# Mutational analysis of a nanobody against a Microvirga DUF6538 protein

The site on this DUF6538 domain-containing protein from Microvirga posed a mixed chemical problem. Strands presented backbone hydrogen-bonding groups beside nonpolar side chains, while a neighbouring helix combined hydrophobic patches with acidic and basic residues. A binder had to cover the nonpolar surface without stranding polar groups or crowding like charges.

Target sequence, possibly one domain of the protein: MVLKMASPWKDPKSGVFYLRVRVPTDLRAKVKGQTIGLPIGDKIVQAKAGETVKASLRTRDPREAKVRFSTALTALNDYWEAVRKGSQRLS

Starting nanobody: QVQLVESGGGLVQAGGSLRLSCAASGYTSNLYFMGWFRQAPGKEREGVAAMFISEGLLLYADSVKGRFTISRDKGKNTVYLQMDSLKPEDTATYYCAAHYPGGSGGSQFQWGQGTQVTVSS

The two are predicted to dock like this:
């Protein structure tokens, strides 16, 4: 089985790469409209969750885009896990 | 839900050091990241350093790399910003921030009250 990994998407007009990732189906209703801070380069870029999360990787260099995508995707997956755990008061 | 109290600001000469602390109370179980932002007069608030809690990923603004270090005291639920080799352009109000999942819409950031850092030449 060959898994297709998510990868940066290049806007053909600007040449700028983007992270564009589907929100997990089990979370879609729960996170709709939330703003998520993603680490991209040396900045935190805010992205709104809808059916997808879309954020500029702020680069036209494909090698830099791959690195930034990987970092941002890791953080986004951690956000999904924080959502699944929920907000709990410590006892 | 998360309550943040900053401390450690002050006046320091260029080349000096300060250590900021941010004590968090309330929830930390669903915390996504904690970090430091700063705002100088007439400028937009900018990210300085962040720690993404689950993975331990650290993020620094390019302007502070090699001079600032973010760390966490697990026992006290406190995040620190060690600031070395301070420059006059580091002068700003420094804010602790906590980012976590919340309800629908809007920002899910909790901010501290801010602490002033002034670096004299």
């Amino acid at each position: 089985m060959v898994l297709k990994m998510a990868s940066p998407w290049k806007d053909p007009k600007s040449g700028v790469f983007y992270l564009r990732v589907r929100v997990p189906t089990d979370l879609r209703a729960k996170v709709k409209g939330q703003t998520i801070g993603l680490p991209i380069g040396d900045k935190i870029v805010q992205a709104k969750a809808g059916e997808t999360v879309k954020a500029s990787l702020r680069t036209r260099d494909p090698r830099e885009a791959k690195v930034r995508f990987s970092t941002a995707l890791t953080a986004l997956n951690d956000y999904w896990e924080a959502v699944r755990k929920g907000s709990q008061r410590l006892s | 839900q998360v309550q943040l109290v900053e401390s450690g600001g002050g006046l320091v000469q260029a080349g000096g050091s300060l250590r900021l602390s941010c004590a968090a109370s309330g929830y930390t179980s669903n915390l996504y990241f904690m970090g430091w932002f700063r705002q100088a007069p007439g400028k937009e608030r900018e990210g300085v350093a962040a720690m993404f809690i689950s993975e331990g990923l650290l993020l620094y603004a390019d302007s502070v790399k090699g001079r600032f270090t973010i760390s966490r005291d697990k026992g006290k639920n406190t995040v620190y910003l060690q600031m070395d080799s301070l420059k006059p352009e580091d002068t700003a109000t420094y804010y602790c921030a906590a980012h976590y999942p919340g309800g629908s819409g809007g920002s899910q950031f909790q901010w501290g009250q801010g602490t002033q850092v002034t670096v004299s030449s």

All structures and outcomes were predicted by computation, and none was measured. Each mutant was compared with the parent sequence, the best design up to that point. Numbering is sequential along each chain, and residues belong to the nanobody unless assigned to the target.

## 1. Ser54→Arg/Gln108→Tyr

The prediction for Ser54→Arg/Gln108→Tyr was much weaker binding. Ser54 in CDR2 had rested against target Asp78, and Gln108 in CDR3 against target Gln34. Both replacements were larger, but with no reliable pose for the mutant, neither could be singled out.

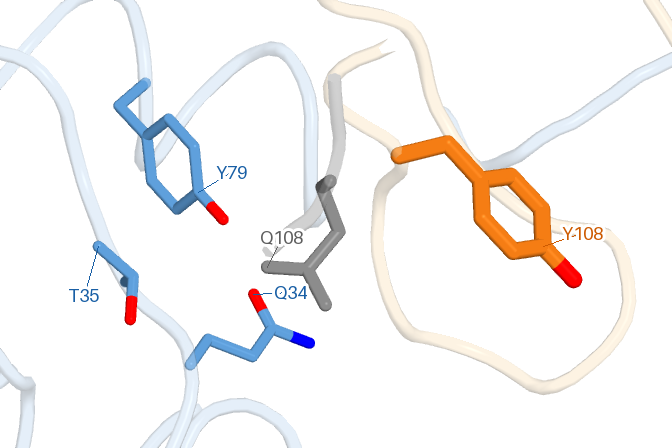
Gln108→Tyr overlaid on the parent pose near target Gln34, Thr35 and Tyr79, with the old side chain gray, the new one orange and target residues blue. Throughout, dashed lines are the polar contacts of just the one model drawn; a bond that most other predictions lack is treated as absent in the text.

## 2. Ser54→Lys/Gly103→Lys

The model suggested that Ser54→Lys/Gly103→Lys severely hindered recognition. It added positive charges beside target Asp78 and in CDR3, where Gly103 had grazed target Gln34. Lysine might have complemented the aspartate, but no dependable pose emerged, and the parent was kept.

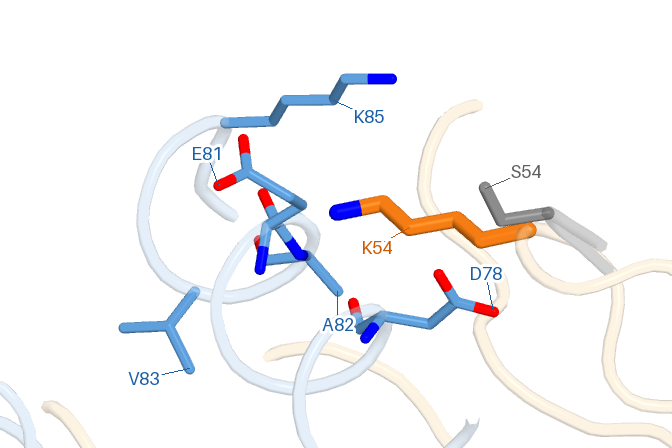
Ser54→Lys overlaid on the parent pose near target Asp78, Glu81 and Lys85.

## 3. Thr28→Ser

Thr28→Ser was predicted to be highly detrimental to binding. This CDR1 threonine had no consistent target contact, yet removing its methyl group left the complex without a reliable pose. The contacts offered no explanation.

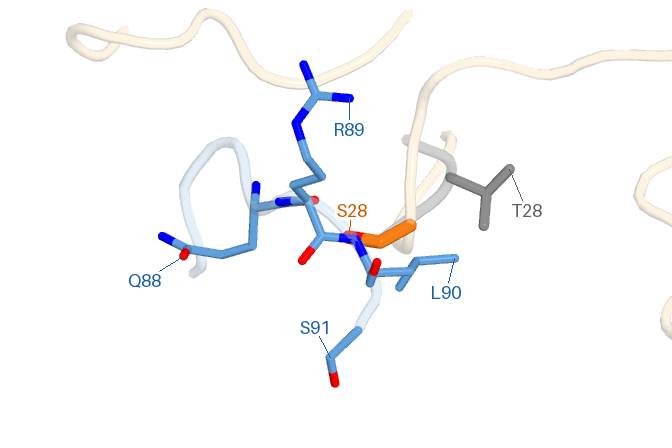
Thr28→Ser overlaid on the parent pose near target Gln88, Arg89 and Leu90.

## 4. Leu59→Gly

For Leu59→Gly, computed binding fell sharply. Leu59 in CDR2 had lain against target Pro39, Asp42 and Ile44, and the mutant could not be placed with confidence. Deleting the side chain probably removed important hydrophobic cover from this patch.

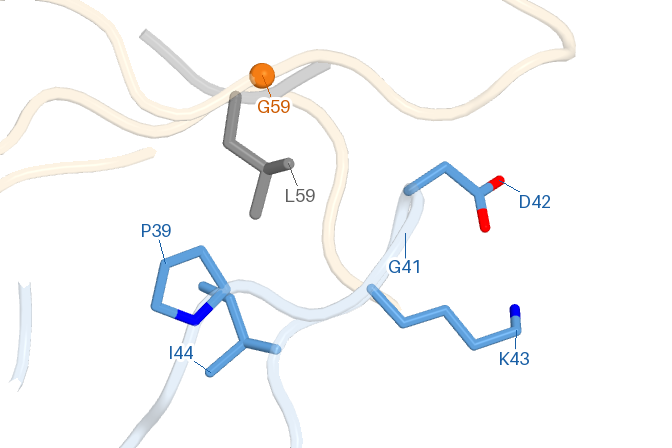
Leu59→Gly overlaid on the parent pose near target Pro39, Asp42 and Ile44.

## 5. Tyr27→Phe/Thr28→Ser

Modelling indicated that Tyr27→Phe/Thr28→Ser greatly impaired recognition, leaving no convincing pose. Tyr27 in CDR1 had only brushed target Gln88, Arg89 and Leu90. Because Thr28→Ser had been damaging alone, the effect of losing the tyrosine hydroxyl remained unknown.

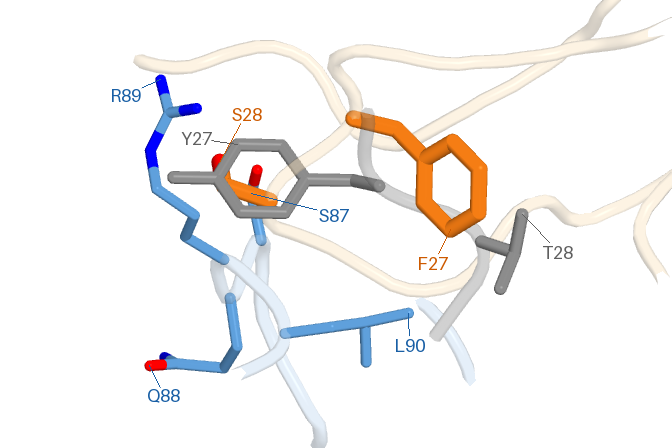
Tyr27→Phe/Thr28→Ser overlaid on the parent pose near target Gln88, Arg89 and Leu90.

## 6. Tyr32→Lys/Glu55→Ser/His99→Gly/Phe109→Tyr

Together, these mutations were predicted to be very unfavorable for binding, and the pose became uncertain. Tyr32 in CDR1 had contacted target Ile36, Ala75, Asp78 and Tyr79 and hydrogen-bonded to the backbone of target Gly37 and Ala75. His99 in CDR3 had also bonded to target Gly37. Losing these anchors plausibly outweighed any changes at Glu55, beside target Asp78, or Phe109, which skimmed target Gln46.

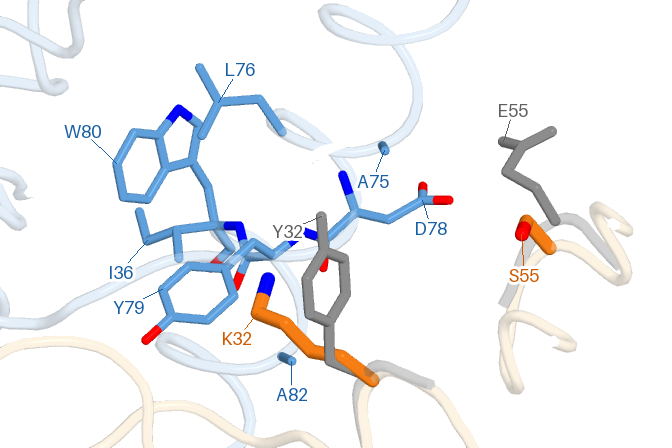
Tyr32→Lys/Glu55→Ser overlaid on the parent pose near target Ile36, Ala75, Asp78 and Tyr79.

## 7. Ser54→Arg/His99→Gln/Tyr100→Leu/Gln108→Tyr

Predicted binding rose with this combination, which became the parent sequence. Gln99 hydrogen-bonded to the backbone of both target Thr35 and Gly37, whereas histidine had reached only the latter. An amide, able to donate and accept bonds, suited such a strand. Arg54 extended from target Asp78 to Glu81, and Tyr108 exchanged target Gln34 for Thr35 and Gln46. Position 100 had no persistent contact before or after.

Comparison with mutant 1 showed that the mutations at 99 and 100 jointly reversed the outcome, without separating their contributions.

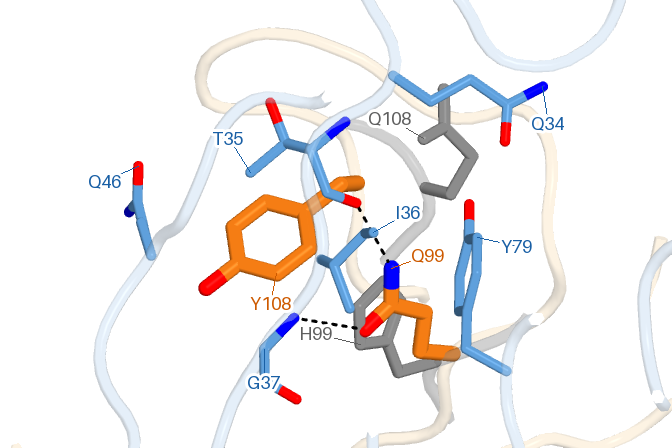
His99→Gln/Gln108→Tyr near target Thr35, Gly37 and Gln46.

## 8. Ile53→Asp

The model suggested that Ile53→Asp hindered recognition. Neither residue at this CDR2 position engaged the target consistently, but Glu55 lost its packing against target Asp78, as did Tyr108 against target Thr35. The new charge may have unsettled the loop or been unwelcome near the acidic helix.

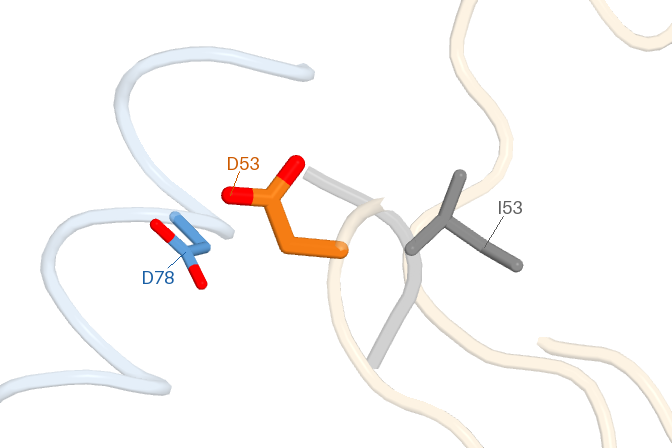
Ile53→Asp with target Asp78.

## 9. Tyr27→Gly/Leu57→Phe/Gly105→Ala/Tyr108→Phe

This set was predicted to be detrimental to binding. Phe57 in CDR2 added target Pro39 to its contact with target Thr71, but Gly27 gave up target Arg89. In CDR3, Phe108 lost target Gln46 and only grazed target Thr35, which position 105 no longer brushed. Arg54 also approached the like-charged target Lys85. These scattered costs apparently exceeded the gain.

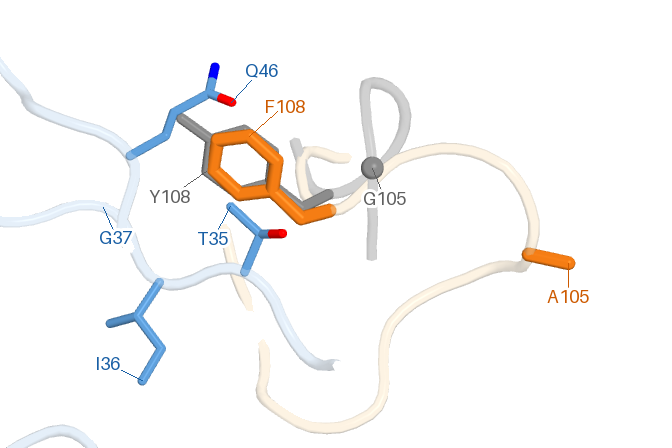
Tyr108→Phe/Gly105→Ala near target Thr35 and Gln46.

## 10. Leu31→Ile/Phe109→Tyr

With Leu31→Ile/Phe109→Tyr, computed binding improved, and both mutations were carried forward. Phe109 had made only glancing contact with target Ile44, whereas Tyr109 hydrogen-bonded to target Gln46. Position 31 in CDR1 had no lasting contact in either form, and Asn30 lost target Gly86. The added hydroxyl was a plausible source of the gain, although it was not tested alone.

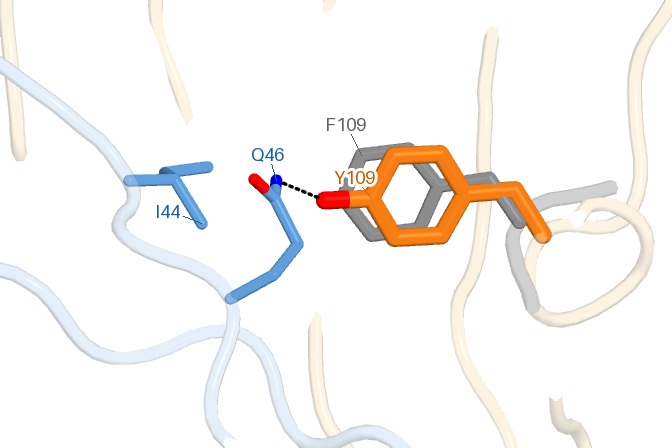
Phe109→Tyr near target Ile44 and Gln46.

## 11. Leu57→His/Leu58→Thr/Gln99→Asn/Gly103→Arg

Modelling indicated that these mutations weakened recognition. Asn99, one methylene shorter than glutamine, lost the bonds to target Thr35 and Gly37. Arg103 forfeited the glycine's backbone-to-backbone bond with target Thr35 and merely brushed target Lys30 and Gln34. His57 retained target Pro39 and Thr71, while position 58 remained uninvolved. Elsewhere, Tyr32 lost its bond to target Ala75. Poorer hydrogen bonding along the strand probably contributed.

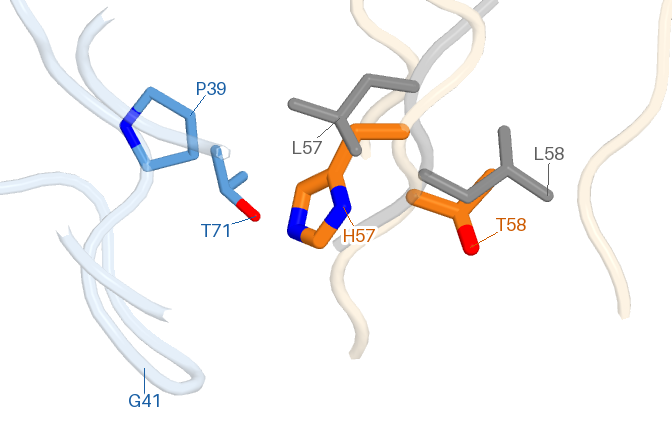
Leu57→His/Leu58→Thr near target Pro39 and Thr71.

## 12. Ala50→Phe/Leu59→Ala/Gly102→His/Tyr109→Phe

These four mutations were predicted to be strongly detrimental to binding, and no trustworthy pose resulted. They added bulk at Ala50, at the edge of target Ile44, and at Gly102, whose backbone had bonded to target Gln34. They also removed the hydroxyl that reached target Gln46 and shortened Leu59. That truncation echoed mutant 4, but blame could not be apportioned.

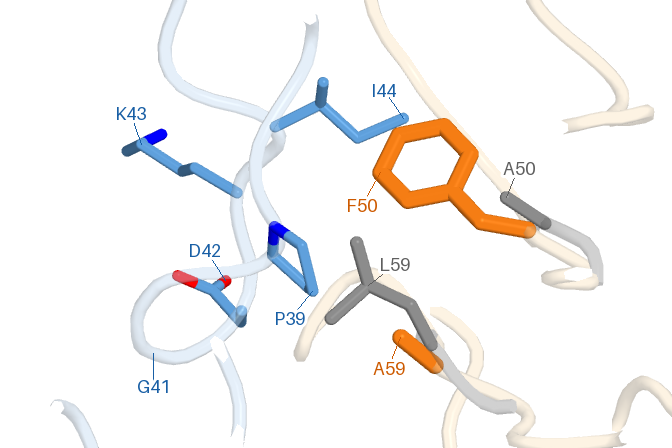
Leu59→Ala/Ala50→Phe overlaid on the parent pose near target Pro39, Asp42 and Ile44.

## 13. Ser29→Gln/Tyr32→Met/Gly102→Ser/Tyr108→Gln

Predicted binding dropped steeply for this mutant. Met32 lay against target Asp78, Tyr79 and Ala82, but lost target Ile36 and the backbone bonds to target Gly37 and Ala75. Methionine evidently could not replace a ring tipped with a hydroxyl. Gln29 lost a backbone bond to target Lys85, and Gln108 relinquished target Thr35 and Gln46. Ser102 preserved the backbone bond to target Gln34.

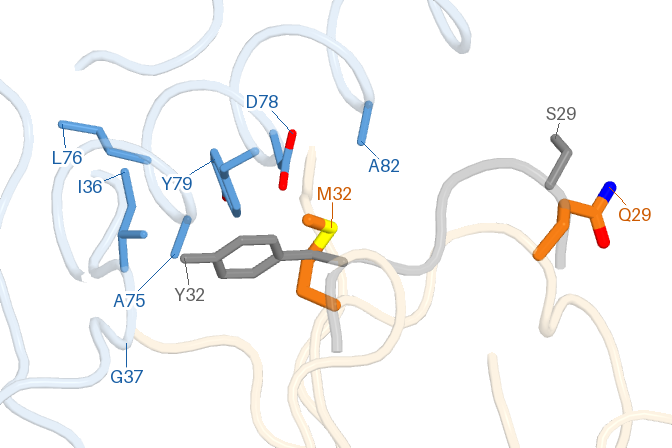
Tyr32→Met/Ser29→Gln near target Ile36, Gly37, Ala75 and Tyr79.

## 14. Tyr27→Arg/Tyr32→Leu/Phe52→Trp/Leu59→Phe

The model suggested that this combination hindered recognition. Leu32, like methionine, contacted the helix without making tyrosine's hydrogen bonds. Arg27 replaced packing against target Arg89 with likely charge repulsion. In CDR2, the larger Trp52 lost target Ile44 and Phe59 lost target Pro39, suggesting that extra bulk did not improve the fit. A new contact between Phe37 and target Ile44 did not compensate.

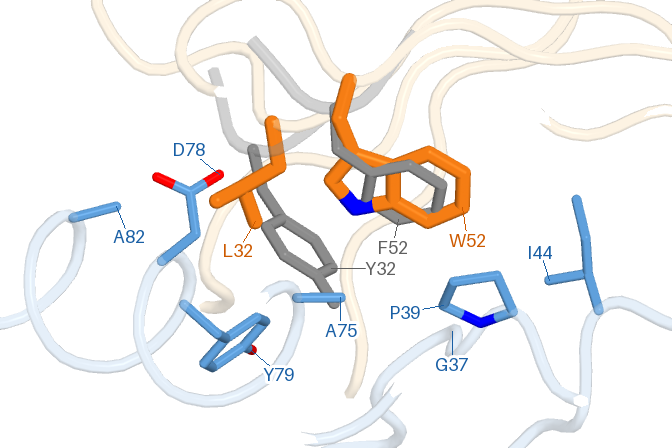
Tyr32→Leu/Phe52→Trp near target Gly37, Pro39, Ile44 and Ala75.

## 15. Glu55→Ser

Glu55→Ser was predicted to be beneficial for binding and entered the parent sequence. Glu55 had rested against target Thr74 and Asp78, placing two carboxylates close together. Ser55 instead hydrogen-bonded to target Asp78 through both side chain and backbone, probably turning repulsion into attraction. Elsewhere, the Gly102 backbone gained a bond to target Tyr79, while Tyr27 lost target Arg89. In mutant 6, the accompanying mutations had presumably masked any benefit.

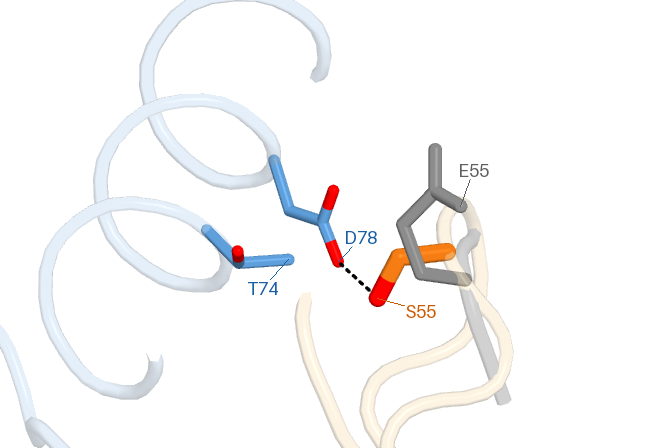
Glu55→Ser near target Thr74 and Asp78.

## 16. Tyr32→Arg

For Tyr32→Arg, computed binding was far weaker, with no reliable pose, so the parent was retained. This mutant isolated position 32. Despite the nearby target Asp78, a flexible cation apparently could not reproduce the ring's fit among target Ile36, Ala75 and Tyr79 or its backbone hydrogen bonds.

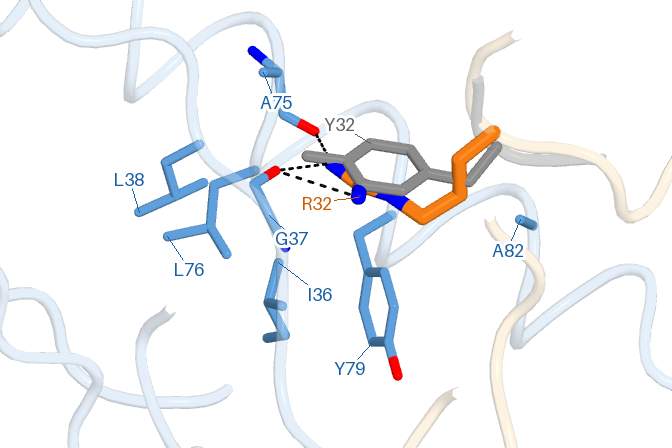
Tyr32→Arg overlaid on the parent pose near target Ile36, Gly37, Ala75 and Tyr79.

## What the predictions favor

Mutant 15 was the best design, with a confidently modelled interface and much better predicted binding than the start. It carried Leu31→Ile/Ser54→Arg/Glu55→Ser/His99→Gln/Tyr100→Leu/Gln108→Tyr/Phe109→Tyr.

Final sequence: QVQLVESGGGLVQAGGSLRLSCAASGYTSNIYFMGWFRQAPGKEREGVAAMFIRSGLLLYADSVKGRFTISRDKGKNTVYLQMDSLKPEDTATYYCAAQLPGGSGGSYYQWGQGTQVTVSS

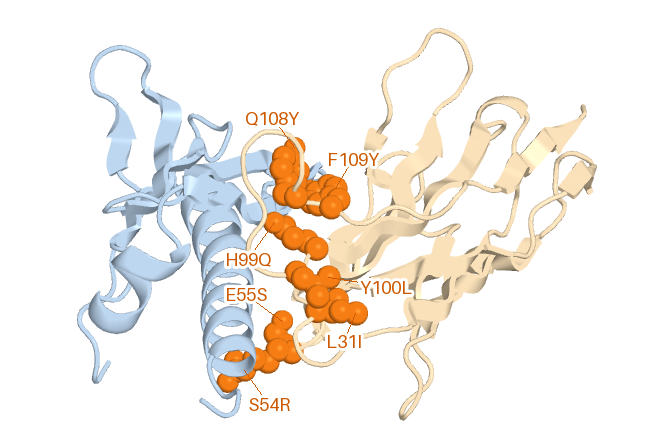
The final complex, with the target pale blue, the nanobody pale orange and side chains differing from the start as orange spheres.

The predictions favored tyrosine at position 32, bridging the target's strand and helix, and leucine at 59, which with Phe52 covered the patch around target Pro39 and Ile44. Target Asp78 was best met by a small neutral donor at 55, alongside the salt bridge formed by Arg54. Along the strands, the preferred design used Gln99 and Gly103 for backbone hydrogen bonds, Tyr108 against target Thr35, and Tyr109 to reach target Gln46, although these assignments rested on combined mutations.

The changes to avoid were replacing Tyr32, truncating Leu59, placing acidic residues at 53 or 55, and probably shortening Gln99. Thr28 and Ile53 were also best left intact, despite having no consistent contact with the target.